# Editing a nanobody against an Agrobacterium vitis GntR-type domain

The target is the GntR-type helix-turn-helix domain of an uncharacterized transcriptional regulator from the TAR-I ttuE-ttuC' intergenic region of Agrobacterium vitis.

Target sequence: AGRVSAAYHAIRNAIRTNVFPPGYQAAEIEIARQLGMSRTPVHEAMARLQEDGLVRILPKKGIIICAL

Starting nanobody, numbered sequentially along the chain: EVQLVESGGGLVQPGGSLRLSCAASRFPFKNYMMYWVRQAPGKGLEWVSEITAILGTTKYPDSVKGRFTISRDNAKNTLYLQMNSLRPEDTAVYYCAAIYVLRPTSPGGLDFDYRGQGTLVTVSS

Backbone model:
Amino acid sequence: AGRVSAAYHAIRNAIRTNVFPPGYQAAEIEIARQLGMSRTPVHEAMARLQEDGLVRILPKKGIIICAL
Amino acid sequence: EVQLVESGGGLVQPGGSLRLSCAASRFPFKNYMMYWVRQAPGKGLEWVSEITAILGTTKYPDSVKGRFTISRDNAKNTLYLQMNSLRPEDTAVYYCAAIYVLRPTSPGGLDFDYRGQGTLVTVSS
């Protein structure tokens, strides 16, 4: 399975289950560390996560975990 | 107040096995990366294993890889360390420790948000 798809689903599940708390600002590199992945697939998953309302991308600063 | 309470330490012969537990209370266990660290007599703290909050991804230094297995049970707020093929150099006080998920960490750092009181493991003939 694609690493981007795996990153997307793992992050979505972490948000849905409150493992990633809403309102938290995180660097993509720390998210990648939690997933055991390189930064690239995590970065590429962010557009879809934002489209789904799960994160907000902050240019040059990382992302905010959105409240559901 | 946050509590991390280790148990399962004891005296064991070389080649033996022990299972350590760490009962966590009064904090949101699922939101923490969890660690086992140890301190041998006269030595500093040594990182022994890590388990992430999201996928439960594990990491081990070469000194214990293949012999030790970290695991967690978020429903029971409990962290485990299965130690097999124990050697005298594994003798140490073992601590469980926690860092909040996504907290930036320093390379090689041992700066934990919380650390327990420890449980003694002695490996001796």
């Amino acid at each position: 399975a694609g690493r981007v798809s795996a990153a997307y689903h793992a992050i979505r599940n972490a948000i849905r289950t409150n493992v990633f708390p809403p309102g938290y600002q995180a660097a993509e590199i720390e998210i990648a560390r939690q997933l055991g992945m390189s930064r690239t697939p995590v970065h590429e998953a962010m557009a879809r996560l934002q489209e789904d309302g799960l994160v907000r991308i902050l240019p040059k600063k990382g992302i905010i975990i959105c409240a559901l | 107040e946050v509590q991390l309470v280790e148990s399962g330490g004891g005296l064991v012969q070389p080649g033996g096995s022990l299972r350590l537990s760490c009962a966590a209370s009064r904090f949101p266990f699922k939101n923490y990366m969890m660690y086992w660290v140890r301190q041998a007599p006269g030595k500093g703290l040594e990182w022994v294993s890590e388990i992430t909050a999201i996928l439960g991804t594990t990491k081990y230094p070469d000194s214990v890889k293949g012999r030790f297995t970290i695991s967690r049970d978020n429903a029971k707020n409990t962290l485990y360390l299965q130690m097999n093929s124990l050697r005298p150099e594994d003798t140490a006080v073992y601590y469980c420790a926690a860092i909040y998920v996504l907290r930036p960490t320093s390379p090689g750092g041992l700066d934990f948000d919380y650390r327990g009181q420890g449980t003694l493991v002695t490996v001796s003939s």

However plausible they look, all structures and binding effects here are computed, not measured.

Variant 1. Adding M33N, T57V and S106T to the binder should make binding slightly tighter. In CDR2, V57 rests against the target's L35 and G36, which threonine only grazed, so a nonpolar side chain may suit this spot. In CDR1, N33 gives up most of methionine's contact with target R33 and Q34, while position 106 in CDR3 has no lasting contact either way. No edit can take sole credit, and all three enter the working design.

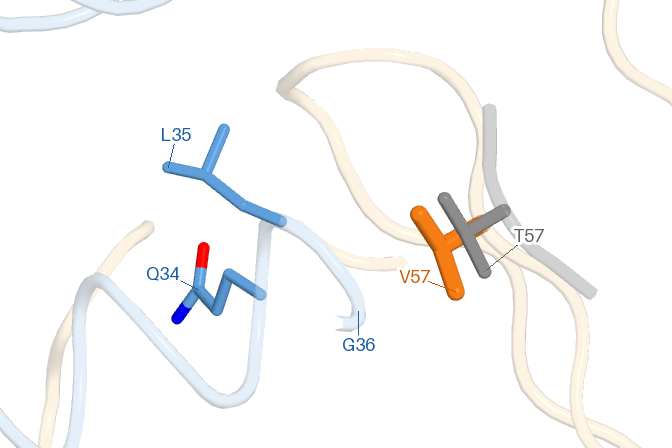
T57V beside target Q34, L35 and G36, with the old side chain gray, the new one orange and target residues blue. Dashes in these pictures mark polar contacts in a single prediction; the discussion ignores those that don't recur across predictions.

Variant 2. All told, the G109S variant is predicted to bind about as well as the working design. Neither glycine nor serine at this CDR3 position keeps in touch with the target. A hydrogen bond appears between binder K59 and the backbone of target R33, without evident benefit. G109 stays.

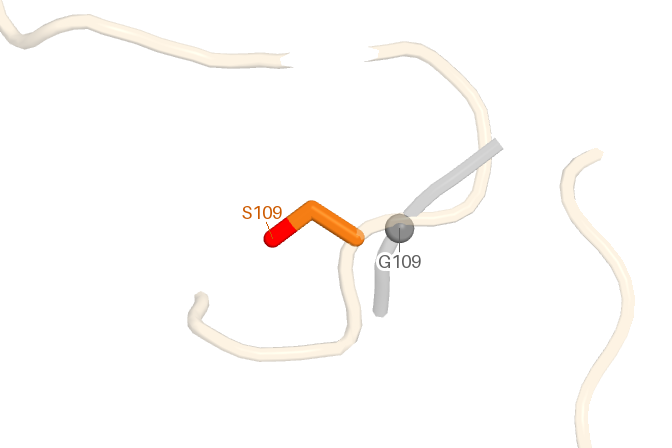
G109S, with no target residue near enough to draw.

Variant 3. Here is the forecast for K30H: weaker binding. In CDR1, K30 donates a hydrogen bond to the backbone of target T17. The shorter, mostly neutral histidine may be a poor substitute, but this variant cannot be placed reliably on the target, so that remains a guess. The edit is dropped.

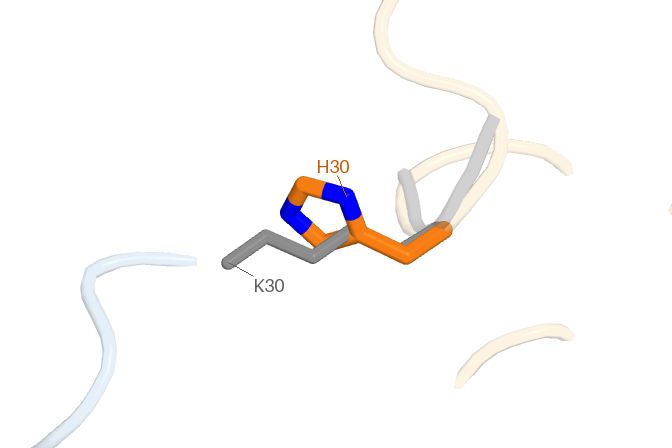
K30H, with the old binder overlaid on the new pose and no target residue in range.

Variant 4. Adding N33D, E50S and V101D should make binding far weaker. In the working design, E50 in CDR2 forms a salt bridge with target R33, V101 in CDR3 lies against target F20, and N33 skims target R33 and Q34. No trustworthy pose emerges for the variant. A carboxylate beside a phenyl ring could be costly, as could losing the salt bridge, but the effects cannot be separated. None is kept.

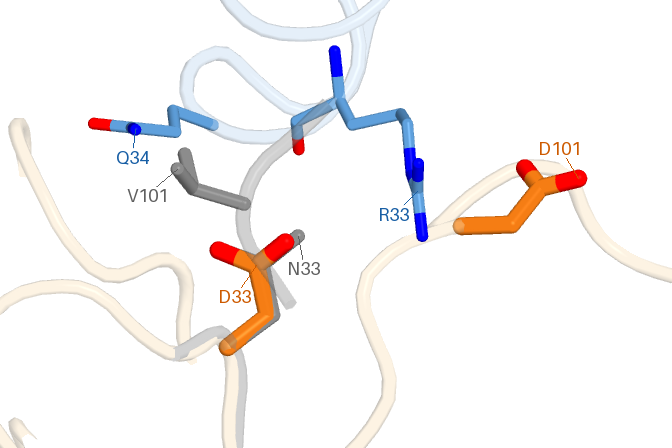
V101D and N33D near target R33 and Q34, with the old binder overlaid on the new pose.

Variant 5. All told, the variant with I54H, K59W and V101I is expected to bind far more weakly. In CDR2, I54 nestles among target A14, F20, Q34 and L35, and K59 sits near the similarly charged target R33. Polar histidine may suit that largely greasy patch poorly, or extra bulk at binder positions 59 and 101 may crowd the interface. The new pose is too uncertain to tell, and the edits are discarded.

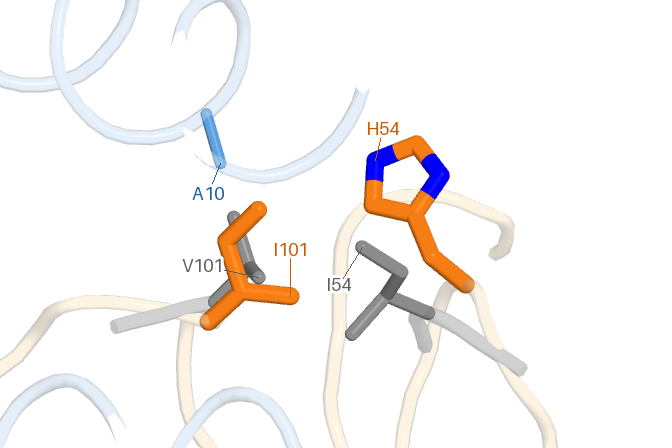
I54H and V101I with target A10, the old binder overlaid on the new pose.

Variant 6. The prediction for Y100S is that it binds the target better. The CDR3 tyrosine leans on target P21 and Y24, whereas serine has no stable partner. Binder K30 and N31 also lose their hydrogen bonds to the target backbone at T17, N18 and V19. These losses do not explain the gain, a reminder that a visible contact need not be a useful one. S100 joins the working design.

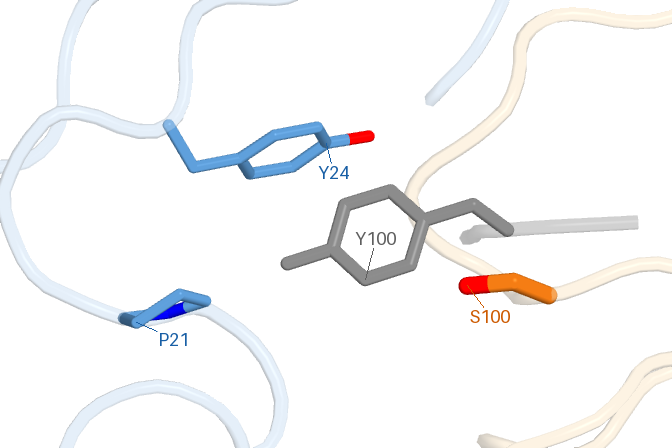
Y100S beside target P21 and Y24.

Variant 7. Adding P104R should leave binding about the same. In CDR3, proline brushes target E30, and arginine merely brushes target A27, forming no salt bridge with the nearby glutamate. Binder T105 also loses its hydrogen bond to target R33. The working design keeps P104.

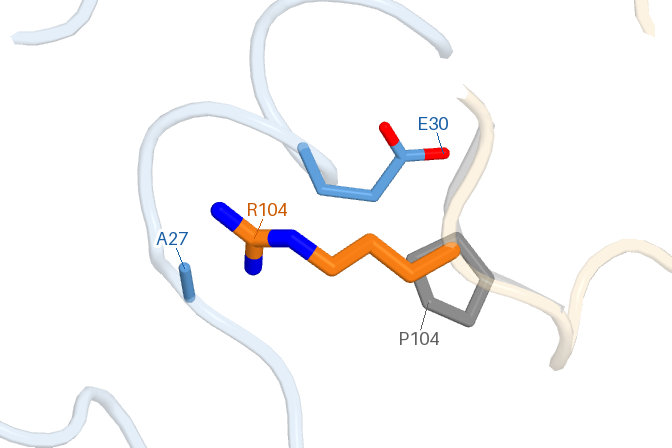
P104R beside target A27 and E30.

Variant 8. Overall, the N33G variant is modelled as binding more weakly. Asparagine makes only light contact with target R33 and Q34, and glycine loses even that. Binder T52 and V57 also slip off target Q34 and L35, respectively. Glycine's flexibility may loosen the surrounding loops, suggesting a supporting role for N33, which stays.

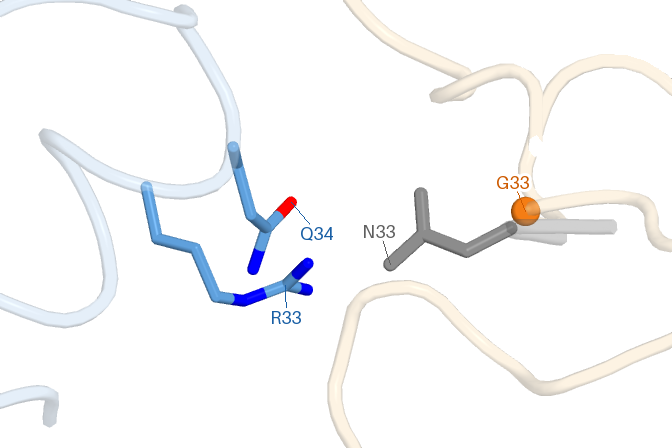
N33G beside target R33 and Q34.

Variant 9. For T52N, L55Y and K59D together, the forecast is far weaker binding. All three lie in CDR2. Beforehand, T52 rests on target Q34 and hydrogen-bonds to its backbone, L55 fits against target A10 and L35, and K59 is near target R33. Reversing the lysine's charge looks helpful on paper, while tyrosine may be too large for leucine's place. Without a dependable pose, the cause stays open. The set is dropped.

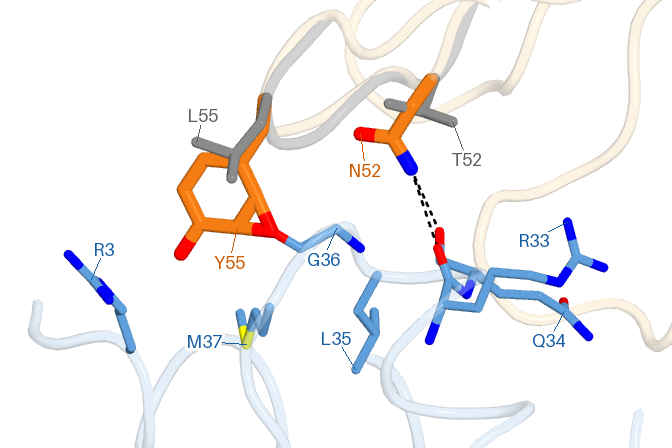
L55Y and T52N with target R3 and R33 through M37, the old binder overlaid on the new pose.

Variant 10. Adding E50I should make binding slightly weaker. Glutamate pairs with target R33, whereas isoleucine has no charge to offer and makes no lasting contact. Hydrogen bonds from binder T105 to target R33 and from the binder's V101 backbone to target Y24 also disappear. The salt bridge seems to help only modestly, and E50 is retained.

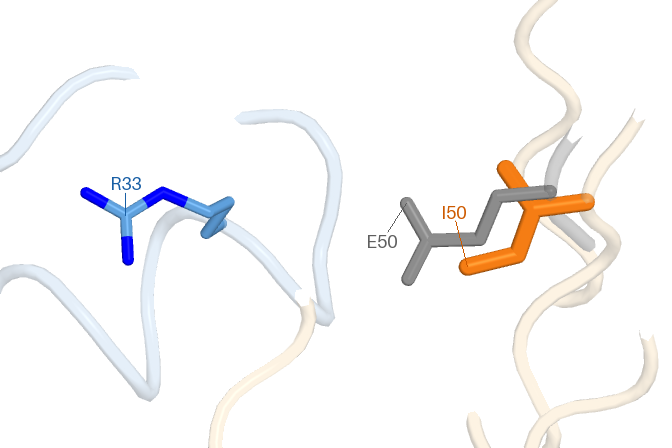
E50I beside target R33.

Variant 11. All told, the variant with L55V, V57Q and K59D is predicted to bind much as before. The smaller V55 still reaches target L35 but not A10, and Q57 covers target L35 and G36 as valine did. D59 removes a like charge near target R33 without forming a salt bridge. These edits may each be mild or may offset one another, and none is carried forward.

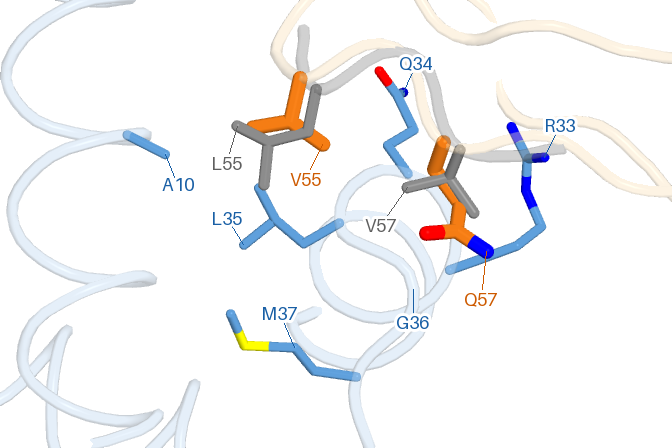
V57Q and L55V beside target A10 and R33 through M37.

Variant 12. Here is the outlook for N31V, V57S and V101Q: far weaker predicted binding. In the working design, N31 in CDR1 grazes target V19, and V57 covers target L35 and G36. V101 presses on target F20 while its backbone hydrogen-bonds to target Y24 and Q34. The variant has no reliable pose. Every variant so far that replaces V101 fares badly, even with isoleucine, but each carries other edits too. The working design is unchanged.

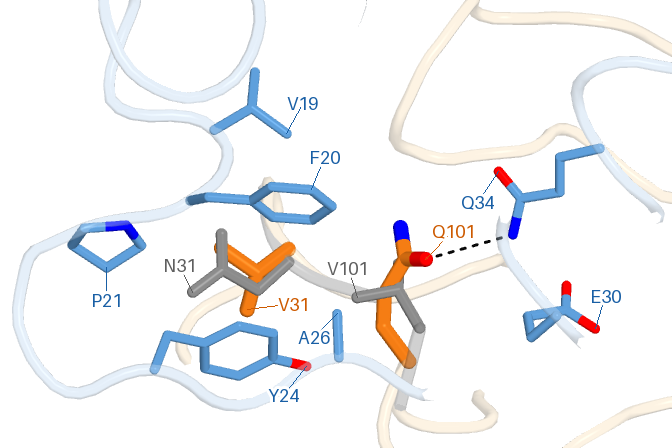
V101Q and N31V among target V19, F20, P21, Y24 and Q34.

Variant 13. Adding P104H should make little difference to binding. Histidine turns proline's faint contact with target E30 into a hydrogen bond, and binder N33 gains one to target Q34, while binder V57 leaves target L35. Polar groups give up bonds to water when they pair, which may be why nothing is gained overall. P104 stays.

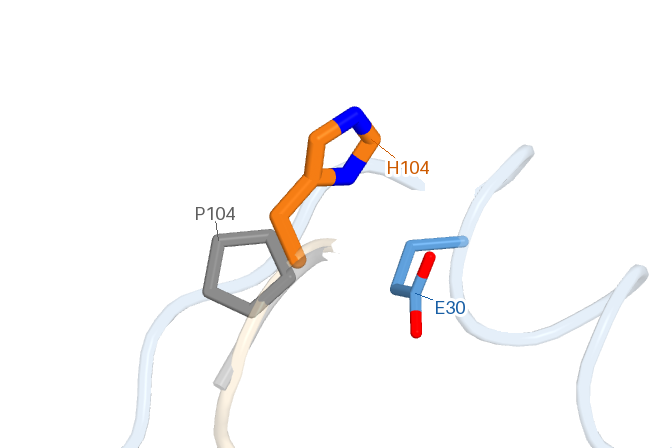
P104H beside target E30.

Variant 14. Taken together, T52H, I54M and L102I are expected to weaken binding. H52 preserves threonine's contacts with target Q34, and M54 reaches beyond target F20 and L35 to A10 and I11. In CDR3, I102 holds target F20 and Y24 but loses P21, and the binder's V101 backbone lets go of target Y24. The CDR3 losses might outweigh methionine's wider reach, though no edit is isolated here. All are discarded.

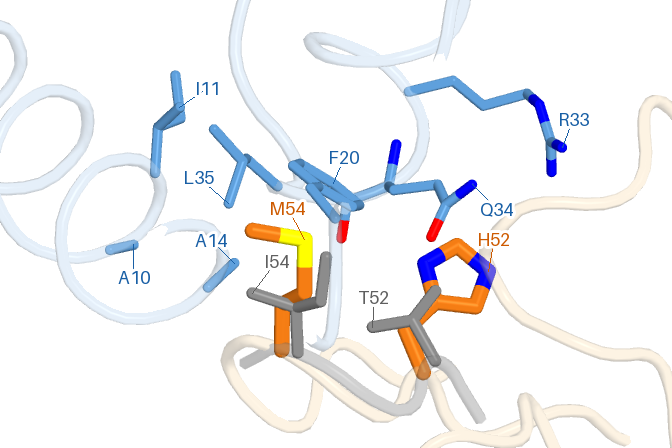
I54M and T52H among target A10, I11, F20, Q34 and L35.

Variant 15. The prediction for T52L is far stronger binding. Leucine gives up threonine's hydrogen bond to the backbone of target Q34 and only skims target R33 through G36. Binder N33 gains a hydrogen bond to target Q34, and binder K59 is no longer close to target R33. A nonpolar residue here may let CDR2 settle more comfortably, but similar shifts occur in variants 11 and 13 without benefit, so the contacts do not explain a gain this large. L52 joins the working design.

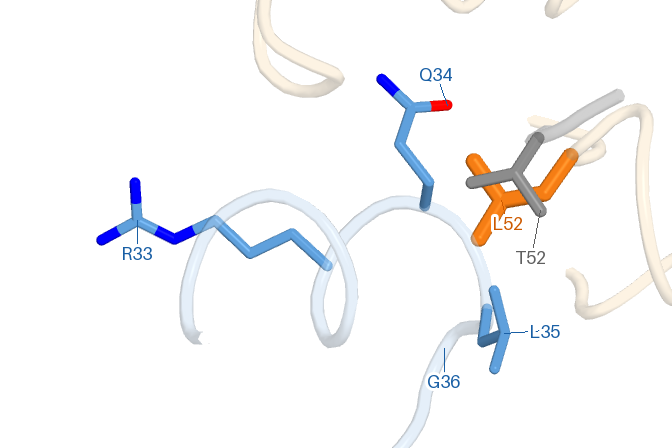
T52L beside target R33, Q34, L35 and G36.

Variant 16. Adding N31Y, L52T and P107S should make binding far weaker. Y31 settles against target V19, and position 107 in CDR3 still has no steady partner. T52 recovers its hydrogen bond to the target Q34 backbone, while binder N33 loses its bond to that residue and binder I54 leaves target L35. Given variant 15, the return to threonine is the likeliest cause, although the other edits may contribute. None is kept.

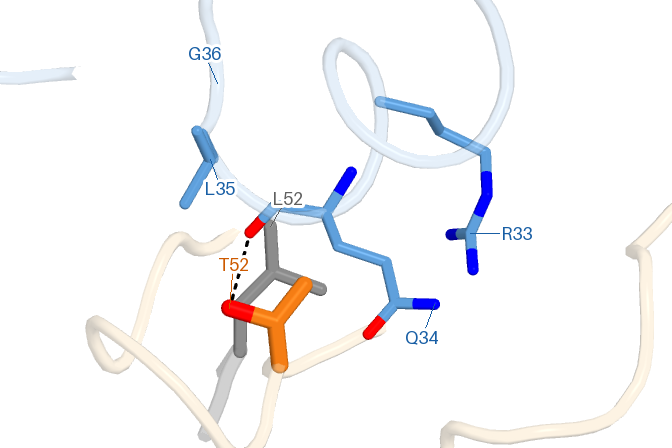
L52T beside target R33, Q34, L35 and G36.

Variant 17. All told, the L55Y variant is predicted to bind far more weakly. Leucine sits against target A10 and L35, while tyrosine keeps L35 but trades A10 for A6 and M37. Binder K30 and I54 gain contacts, so simple loss of contact is no explanation. The large ring may fit this spot poorly, which could also account for part of variant 9's result. L55 stays.

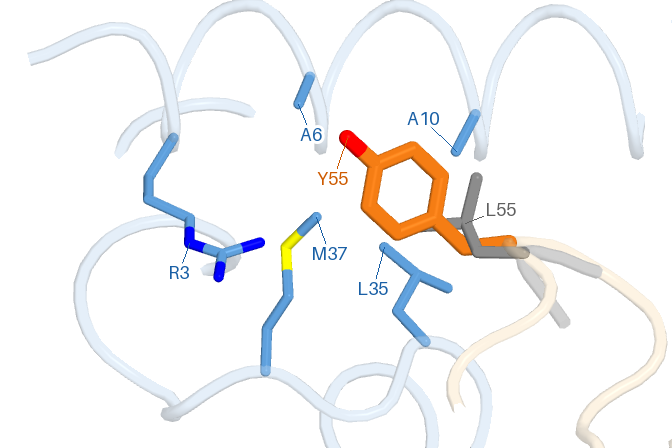
L55Y among target R3, A6, A10, L35 and M37.

Variant 18. For T105V, the forecast is about the same binding. Valine resembles threonine in shape, and at this CDR3 position it keeps the contact with target R33 and adds one with target E30. Binder Y35 also gains a hydrogen bond to target R33. The threonine hydroxyl appears dispensable, but with no clear gain the edit is not adopted.

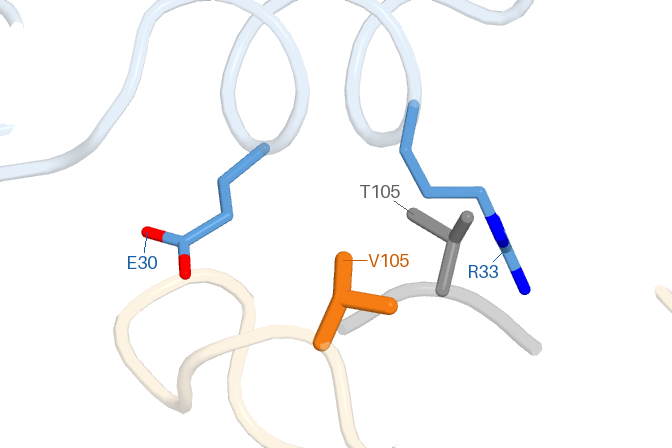
T105V beside target E30 and R33, with the old binder overlaid on the new pose.

The best design overall is variant 15, which carries M33N, T52L, T57V, Y100S and S106T. Its interface is modelled with confidence, and it is predicted to bind far better than the starting nanobody.

Final sequence: EVQLVESGGGLVQPGGSLRLSCAASRFPFKNYNMYWVRQAPGKGLEWVSEILAILGVTKYPDSVKGRFTISRDNAKNTLYLQMNSLRPEDTAVYYCAAISVLRPTTPGGLDFDYRGQGTLVTVSS

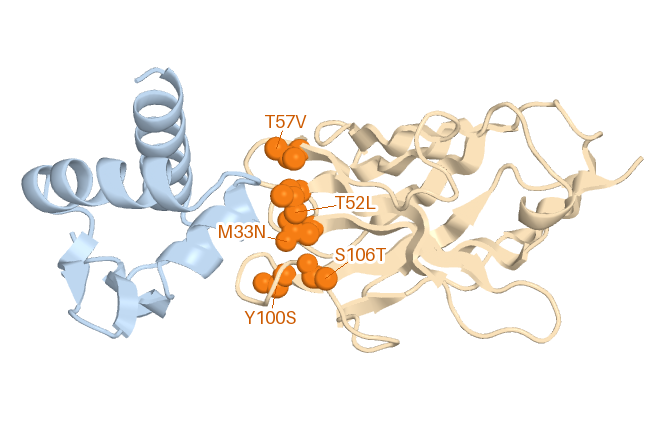
The whole final complex, with the target pale blue, the binder pale orange and side chains that differ from the start as orange spheres.

For this target, the predictions favor a largely nonpolar grip from CDR2 and CDR3. Binder I54, L55 and V57 cover target A10, F20, L35 and G36, while binder L102 lies against target P21 and Y24. Medium-sized aliphatic side chains suit these positions, although valine at 55 and glutamine at 57 are tolerated in one combination. Target Q34 is the polar anchor, hydrogen-bonded by binder N33 and the V101 backbone. Against target R33, either threonine or valine serves at binder position 105.

The clearest predicted gains come from leucine over threonine at binder position 52 and serine over tyrosine at 100, even though both give up direct contacts. The predictions argue against tyrosine at 55, glycine at 33, histidine at 30 and, mildly, isoleucine in place of E50. They also counsel keeping I54, V101 and L102, though that evidence comes only from combined edits. The substitutions tried at 104 and 109 bring no predicted benefit, even when new hydrogen bonds appear.